A tyrosine on a β-strand was the landmark of this site on an acyl-CoA thioesterase from Halobacteriales. The same strand offered backbone hydrogen bonds and a mix of acidic and nonpolar side chains, with a helix and loops close by. The binder was a minibinder of 71 residues. All structures and binding effects described here were inferred by computation rather than observed.

Target sequence: MPVGRNSAVSFEYTTTVEVRYTDIDTYGHVNNATYATYFEEARIDYLHDVVNCGEALLSGSESGTGMVIANLEVDYIQPVQISDSVAVAVRVPRLGEKSFPFEYEVRTEDGVAATGETTVVTYDRDTESSRPIPEDWRDAITKFEGL

Starting binder: PRLLRERLVINYDMDTKEVRFRLIVVYEDDDGVERSYTKLDSGWLPEEALDAGLDFFADQHAAVMRLVAAQ

The binder's first strand paired with the target's strand from Ala70 to that tyrosine, Tyr76, while the binder's helix reached the target's Tyr27, Asn32 and Ala33. Each design was made from the incumbent, the best so far, and compared with it.

The first design changed binder Arg7 to Tyr and Arg66 to Lys. The arginines had formed salt bridges with the target's Asp75 and Asp25, respectively. The variant was predicted to bind worse and was dropped. It could not be placed reliably on the target. Losing the charge opposite Asp75 was a plausible cause, but neither change was isolated.

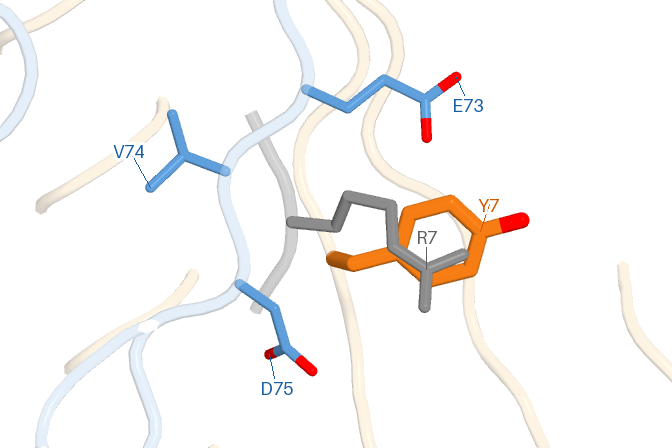
Binder Arg7 to Tyr near target Glu73, Val74 and Asp75, with the old side chain gray, the new one orange and target residues blue. Dashes in these pictures mark polar contacts in a single prediction; the text follows the consensus of the predictions, so the two can differ.

Binder Arg7 to Phe, Leu8 to Tyr and Ile10 to Val came together. Arg7 had paired with the target's Asp75, while the other two had made backbone hydrogen bonds with its Val74 and Leu72. Incorporating them reduced the predicted affinity, and they were discarded. With no trustworthy model of the complex, the loss could not be traced to one change.

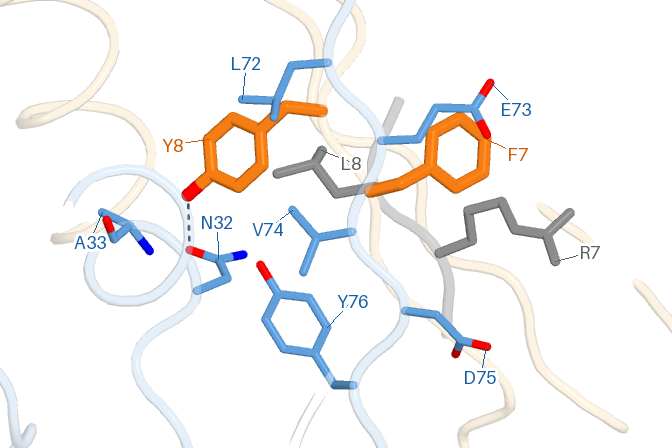
Binder Leu8 to Tyr and Arg7 to Phe near target Asn32, Ala33 and Leu72 through Tyr76.

Binder Glu6 to Phe replaced a residue whose backbone hydrogen-bonded to the target's Tyr76. The binder was expected to bind about as well, so Glu6 stayed. The bond survived, though binder Ala58 lost contact with target Ala33. A contact made through the backbone probably had no particular need for glutamate.

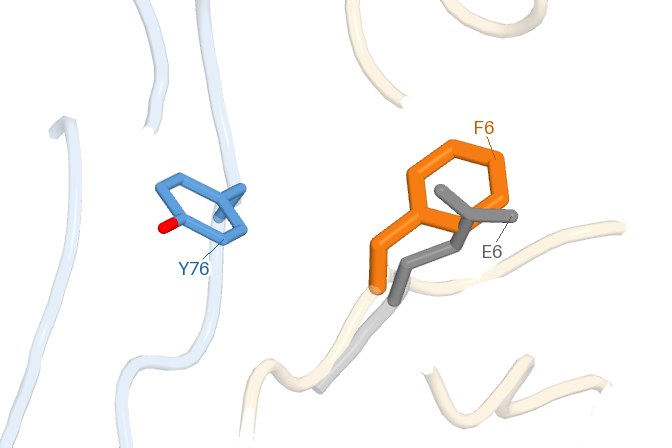
Binder Glu6 to Phe beside target Tyr76.

Asp55 to Gln altered a position on the binder's helix that had no consistent contact with the target. Under this change the modelled interface became stronger, and the design became the incumbent. Gln55 only grazed the target's Asn31 and Ala33. A longer, neutral side chain may have suited these uncharged neighbors, although such faint contacts explained little.

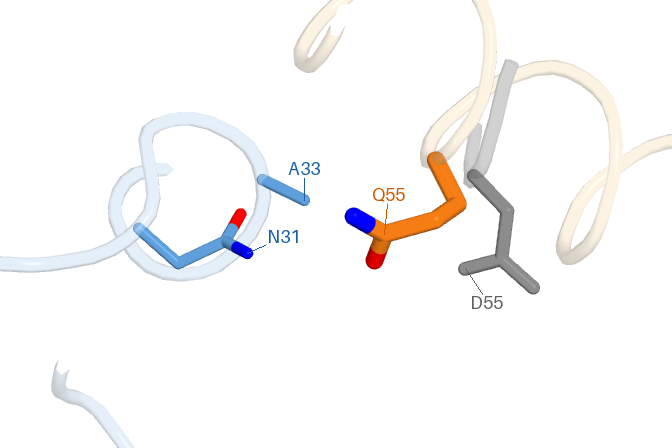
Binder Asp55 to Gln beside target Asn31 and Ala33.

Binder Glu6 to Pro returned to the residue paired with the backbone of target Tyr76. This variant was computed to bind worse and was set aside. No dependable bound arrangement emerged. Proline restricts the backbone and lacks an amide hydrogen, which this version of the binder may have accommodated poorly.

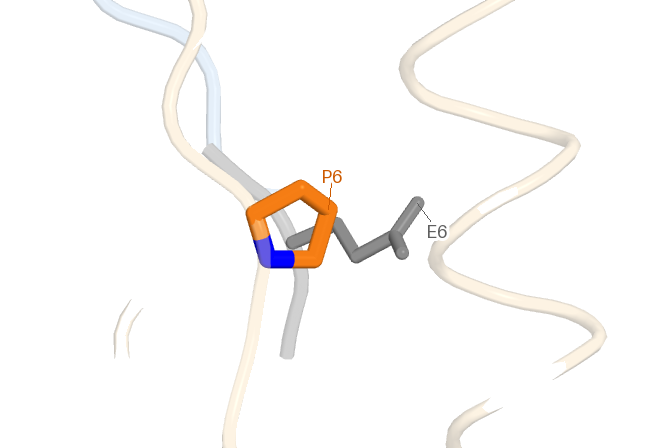
Binder Glu6 to Pro, with no target residue near enough to draw.

Binder Ile10 to Ser replaced a residue that both rested against the target's Leu72 and hydrogen-bonded to its backbone. Incorporating serine raised the predicted affinity, and it was carried forward with Gln55. Both contacts remained. On the binder's helix, Gln55 gained a hydrogen bond to target Asn31 and Ala58 a backbone hydrogen bond to target Asn32, while His61 lost its bond to Asn32. A smaller residue on the strand may have let the helix settle differently.

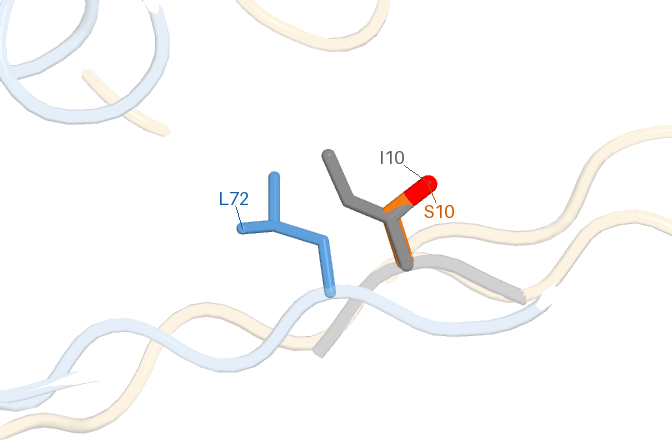
Binder Ile10 to Ser beside target Leu72.

With Ser10 in place, binder Glu6 to Pro again altered the backbone partner of target Tyr76. The prediction was for far worse binding, and the incumbent stood. The complex could not be modelled with confidence, suggesting that proline was a poor fit in this background too.

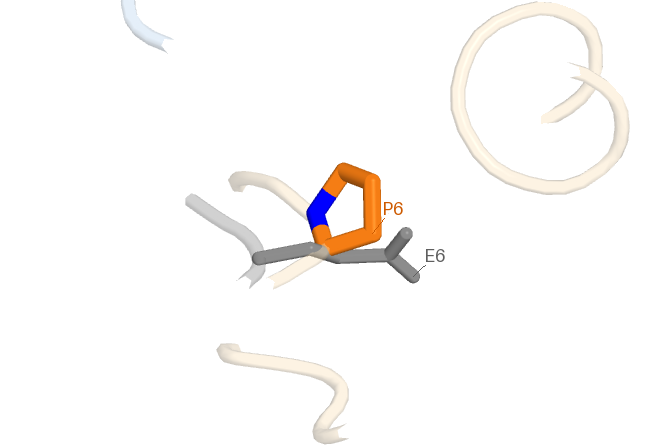
Binder Glu6 to Pro, with no target residue within drawing range.

Binder Glu6 to Ser put a small, flexible residue at the same pairing with target Tyr76. The computed interface became weaker, so Glu6 was retained. Ser6 merely brushed the target's Val74, Asp75 and Tyr76, and the backbone bond was gone. Binder Arg5 also stopped resting on Asp75, and binder Ala58 lost its bond to target Asn32. This end of the strand had probably loosened, as a side chain can influence even a backbone contact.

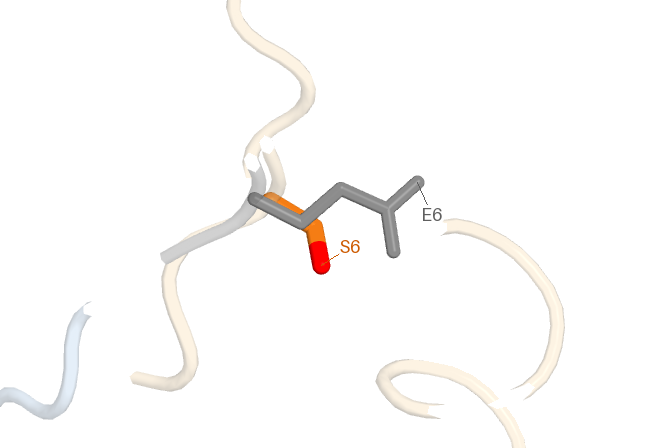
Binder Glu6 to Ser, with no target residue close enough to show.

Binder Leu50 to Tyr was combined with His61 to Val. Leu50 had made no lasting target contact, whereas His61 had lain against the target's Asn32 and Tyr76. The variant was a keeper, predicted to bind better. Val61 held both contacts and Tyr50 lightly touched target Leu72, while binder Leu8 and Ser10 lost their packing against Tyr76 and Leu72, respectively. Compact, nonpolar valine may have suited the target's aromatic ring, but either change could have supplied the gain.

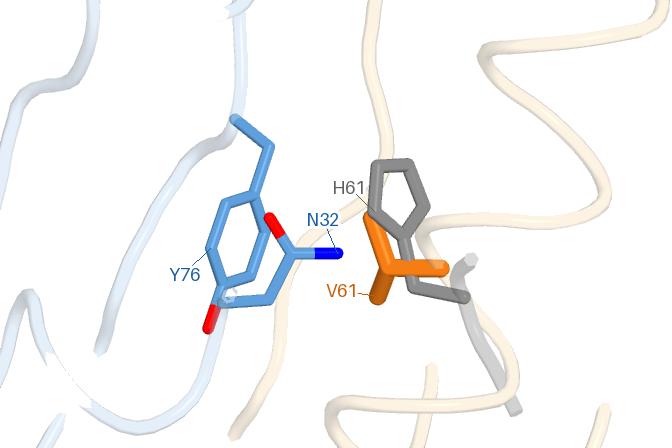
Binder His61 to Val beside target Asn32 and Tyr76.

Binder Ala58 to Asn enlarged a residue that sat against the target's Asn32 and Ala33, with a backbone hydrogen bond to the former. Incorporating it lowered the expected affinity, and Ala58 stayed. Asn58 kept those contacts and hydrogen-bonded to target Tyr76, which binder Met65 now touched too. However, binder Gln55 lost its bond to target Asn31, a loss that may have outweighed the additions.

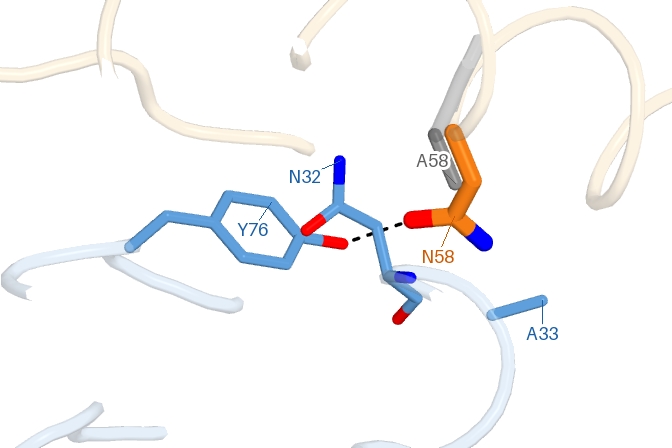
Binder Ala58 to Asn near target Asn32, Ala33 and Tyr76.

Binder Val9 to Glu introduced an acid where valine had leaned on the target's Glu73. Predicted binding was essentially no different, and Val9 remained. Glu9 kept the contact, bringing two negative charges close, and binder Arg7 now met Glu73 as well. Its positive charge may have offset the repulsion.

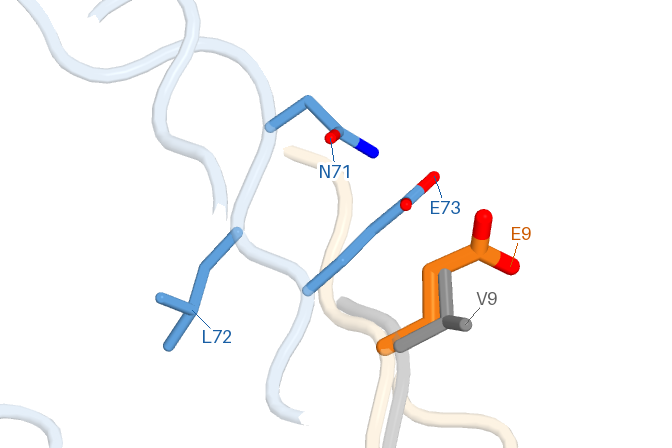
Binder Val9 to Glu near target Asn71, Leu72 and Glu73.

Binder Gln55 to Asp came with Ala58 to Ser. Gln55 had hydrogen-bonded to the target's Asn31, and Ala58 had nestled against its Asn32 and Ala33. Under these changes the modelled interface weakened, and neither was kept. Ser58 preserved alanine's contacts and binder Met65 reached target Tyr76, but Asp55 only skimmed Ala33. The missing bond to Asn31 was again a likely cause, although serine could have contributed.

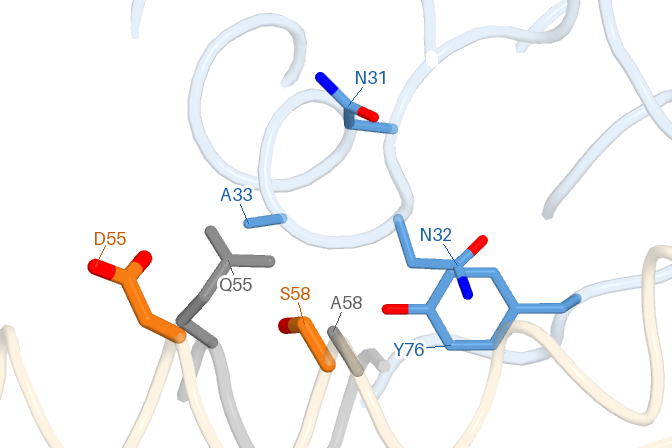
Binder Ala58 to Ser and Gln55 to Asp near target Asn31, Asn32, Ala33 and Tyr76.

Binder Arg66 to Ser shortened a side chain that had lain against the target's Tyr27 and hydrogen-bonded to it. The variant brought no clear predicted gain or loss, leaving the incumbent in place. Ser66 made no persistent contact, and binder Val61 lost touch with target Asn32. The contact with Tyr27 apparently contributed little.

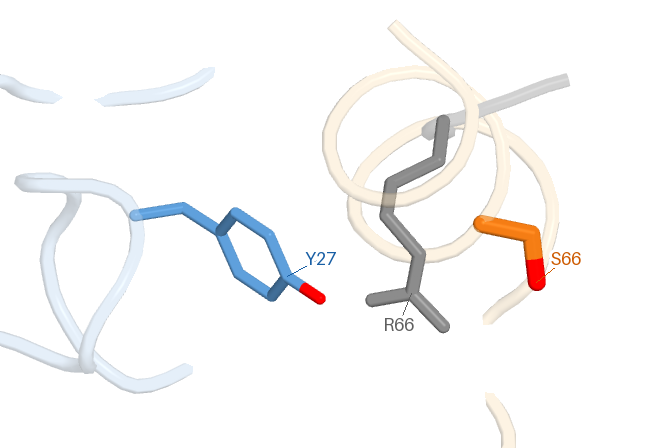
Binder Arg66 to Ser beside target Tyr27.

Glu6 to His, Ser10 to Val and Tyr12 to Trp were made together on the binder's strand. The old residues had paired with the target's backbone at Tyr76, Leu72 and Ala70, respectively, and Tyr12 had also covered target Val68 and Ala70. Incorporating all three boosted the computed affinity and gave a new incumbent. The backbone bonds held, Val10 restored packing against Leu72, and Trp12 left Val68 to spread across target Ile69 through Leu72. Binder Val61 lost its contact with target Asn32. Broader nonpolar coverage of the strand probably helped, but the credit belonged to the set.

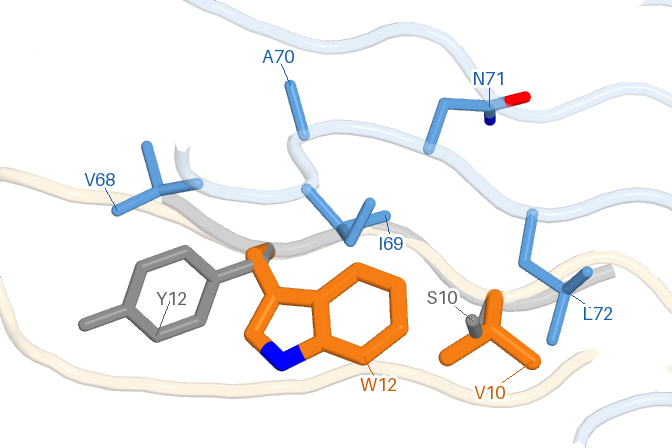
Binder Tyr12 to Trp and Ser10 to Val along target Val68 through Leu72.

Binder Arg7 to Trp replaced a salt-bridge partner of the target's Asp75. It made the binder bind worse in the prediction, so Arg7 was retained. Trp7 instead lay against target Glu73 and hydrogen-bonded to it, while binder Arg66 regained a salt bridge with target Asp25. These contacts seemingly could not replace the charge pair, in keeping with the earlier designs that had aromatic residues here.

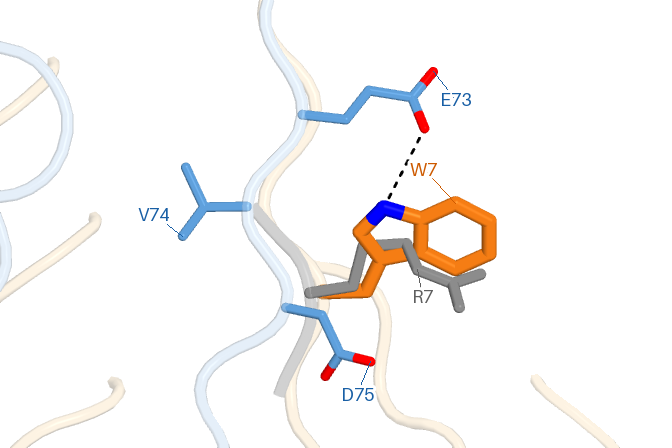
Binder Arg7 to Trp near target Glu73, Val74 and Asp75.

Binder Val9 to Ile added one carbon to the side chain resting on the target's Glu73. The predicted interface became neither clearly stronger nor weaker, and Val9 stayed. Isoleucine made the same contact, so the extra carbon probably found little to bury.

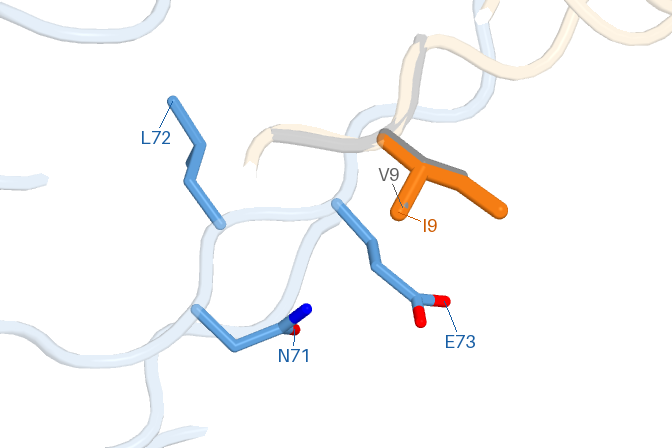
Binder Val9 to Ile near target Asn71, Leu72 and Glu73.

Binder His6 to Pro changed the residue hydrogen-bonded to the backbone of target Tyr76. This variant was predicted to bind better and was kept. Pro6 preserved the bond, presumably through its carbonyl, and also pressed against Tyr76. Binder Met65 joined it there, and binder Val61 regained contact with target Asn32. Since proline was last tried, the binder had acquired Val10, Trp12, Tyr50 and Val61. These may have positioned the strand so that a rigid ring fitted, although the contacts did not reveal which mattered.

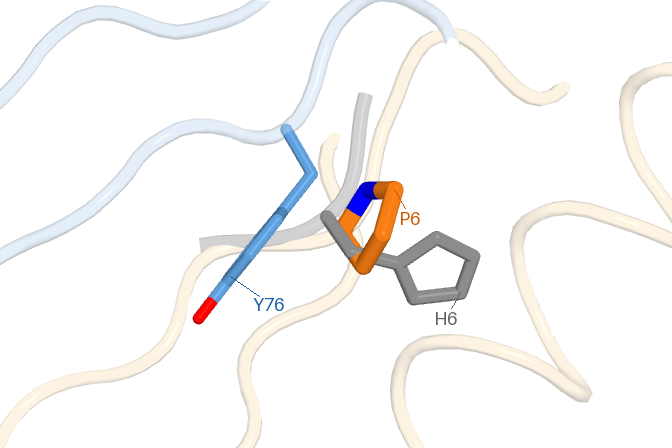
Binder His6 to Pro beside target Tyr76.

That design was the best overall, with a confidently modelled interface and far better predicted binding than the start. Its net changes were Glu6 to Pro, Ile10 to Val, Tyr12 to Trp, Leu50 to Tyr, Asp55 to Gln and His61 to Val.

Final binder: PRLLRPRLVVNWDMDTKEVRFRLIVVYEDDDGVERSYTKLDSGWLPEEAYDAGLQFFADQVAAVMRLVAAQ

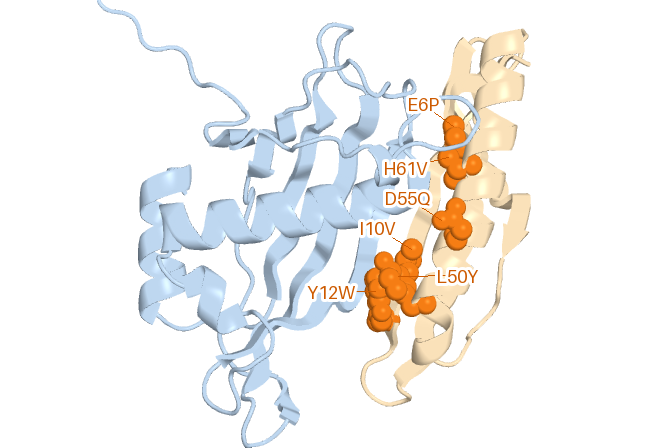
The final complex, with the target pale blue, the binder pale orange and side chains that differ from the start as orange spheres.

The predictions favored a binder strand paired through positions 6, 8, 10 and 12 with the target's Tyr76, Val74, Leu72 and Ala70. Along it, they favored arginine at 7, which shared target Asp75 with binder Arg5, and, as part of a set, valine at 10 with a broad tryptophan at 12. On the binder's helix, they favored glutamine at 55 to reach target Asn31 and a small alanine at 58, with nonpolar Val61 and Met65 flanking target Tyr76. Binder positions 9 and 66 tolerated the single changes tried. The predictions weighed against aromatic residues at 7, serine at 6 and changes that cost the bond to Asn31. Proline at 6 was favored only once the other retained changes were present.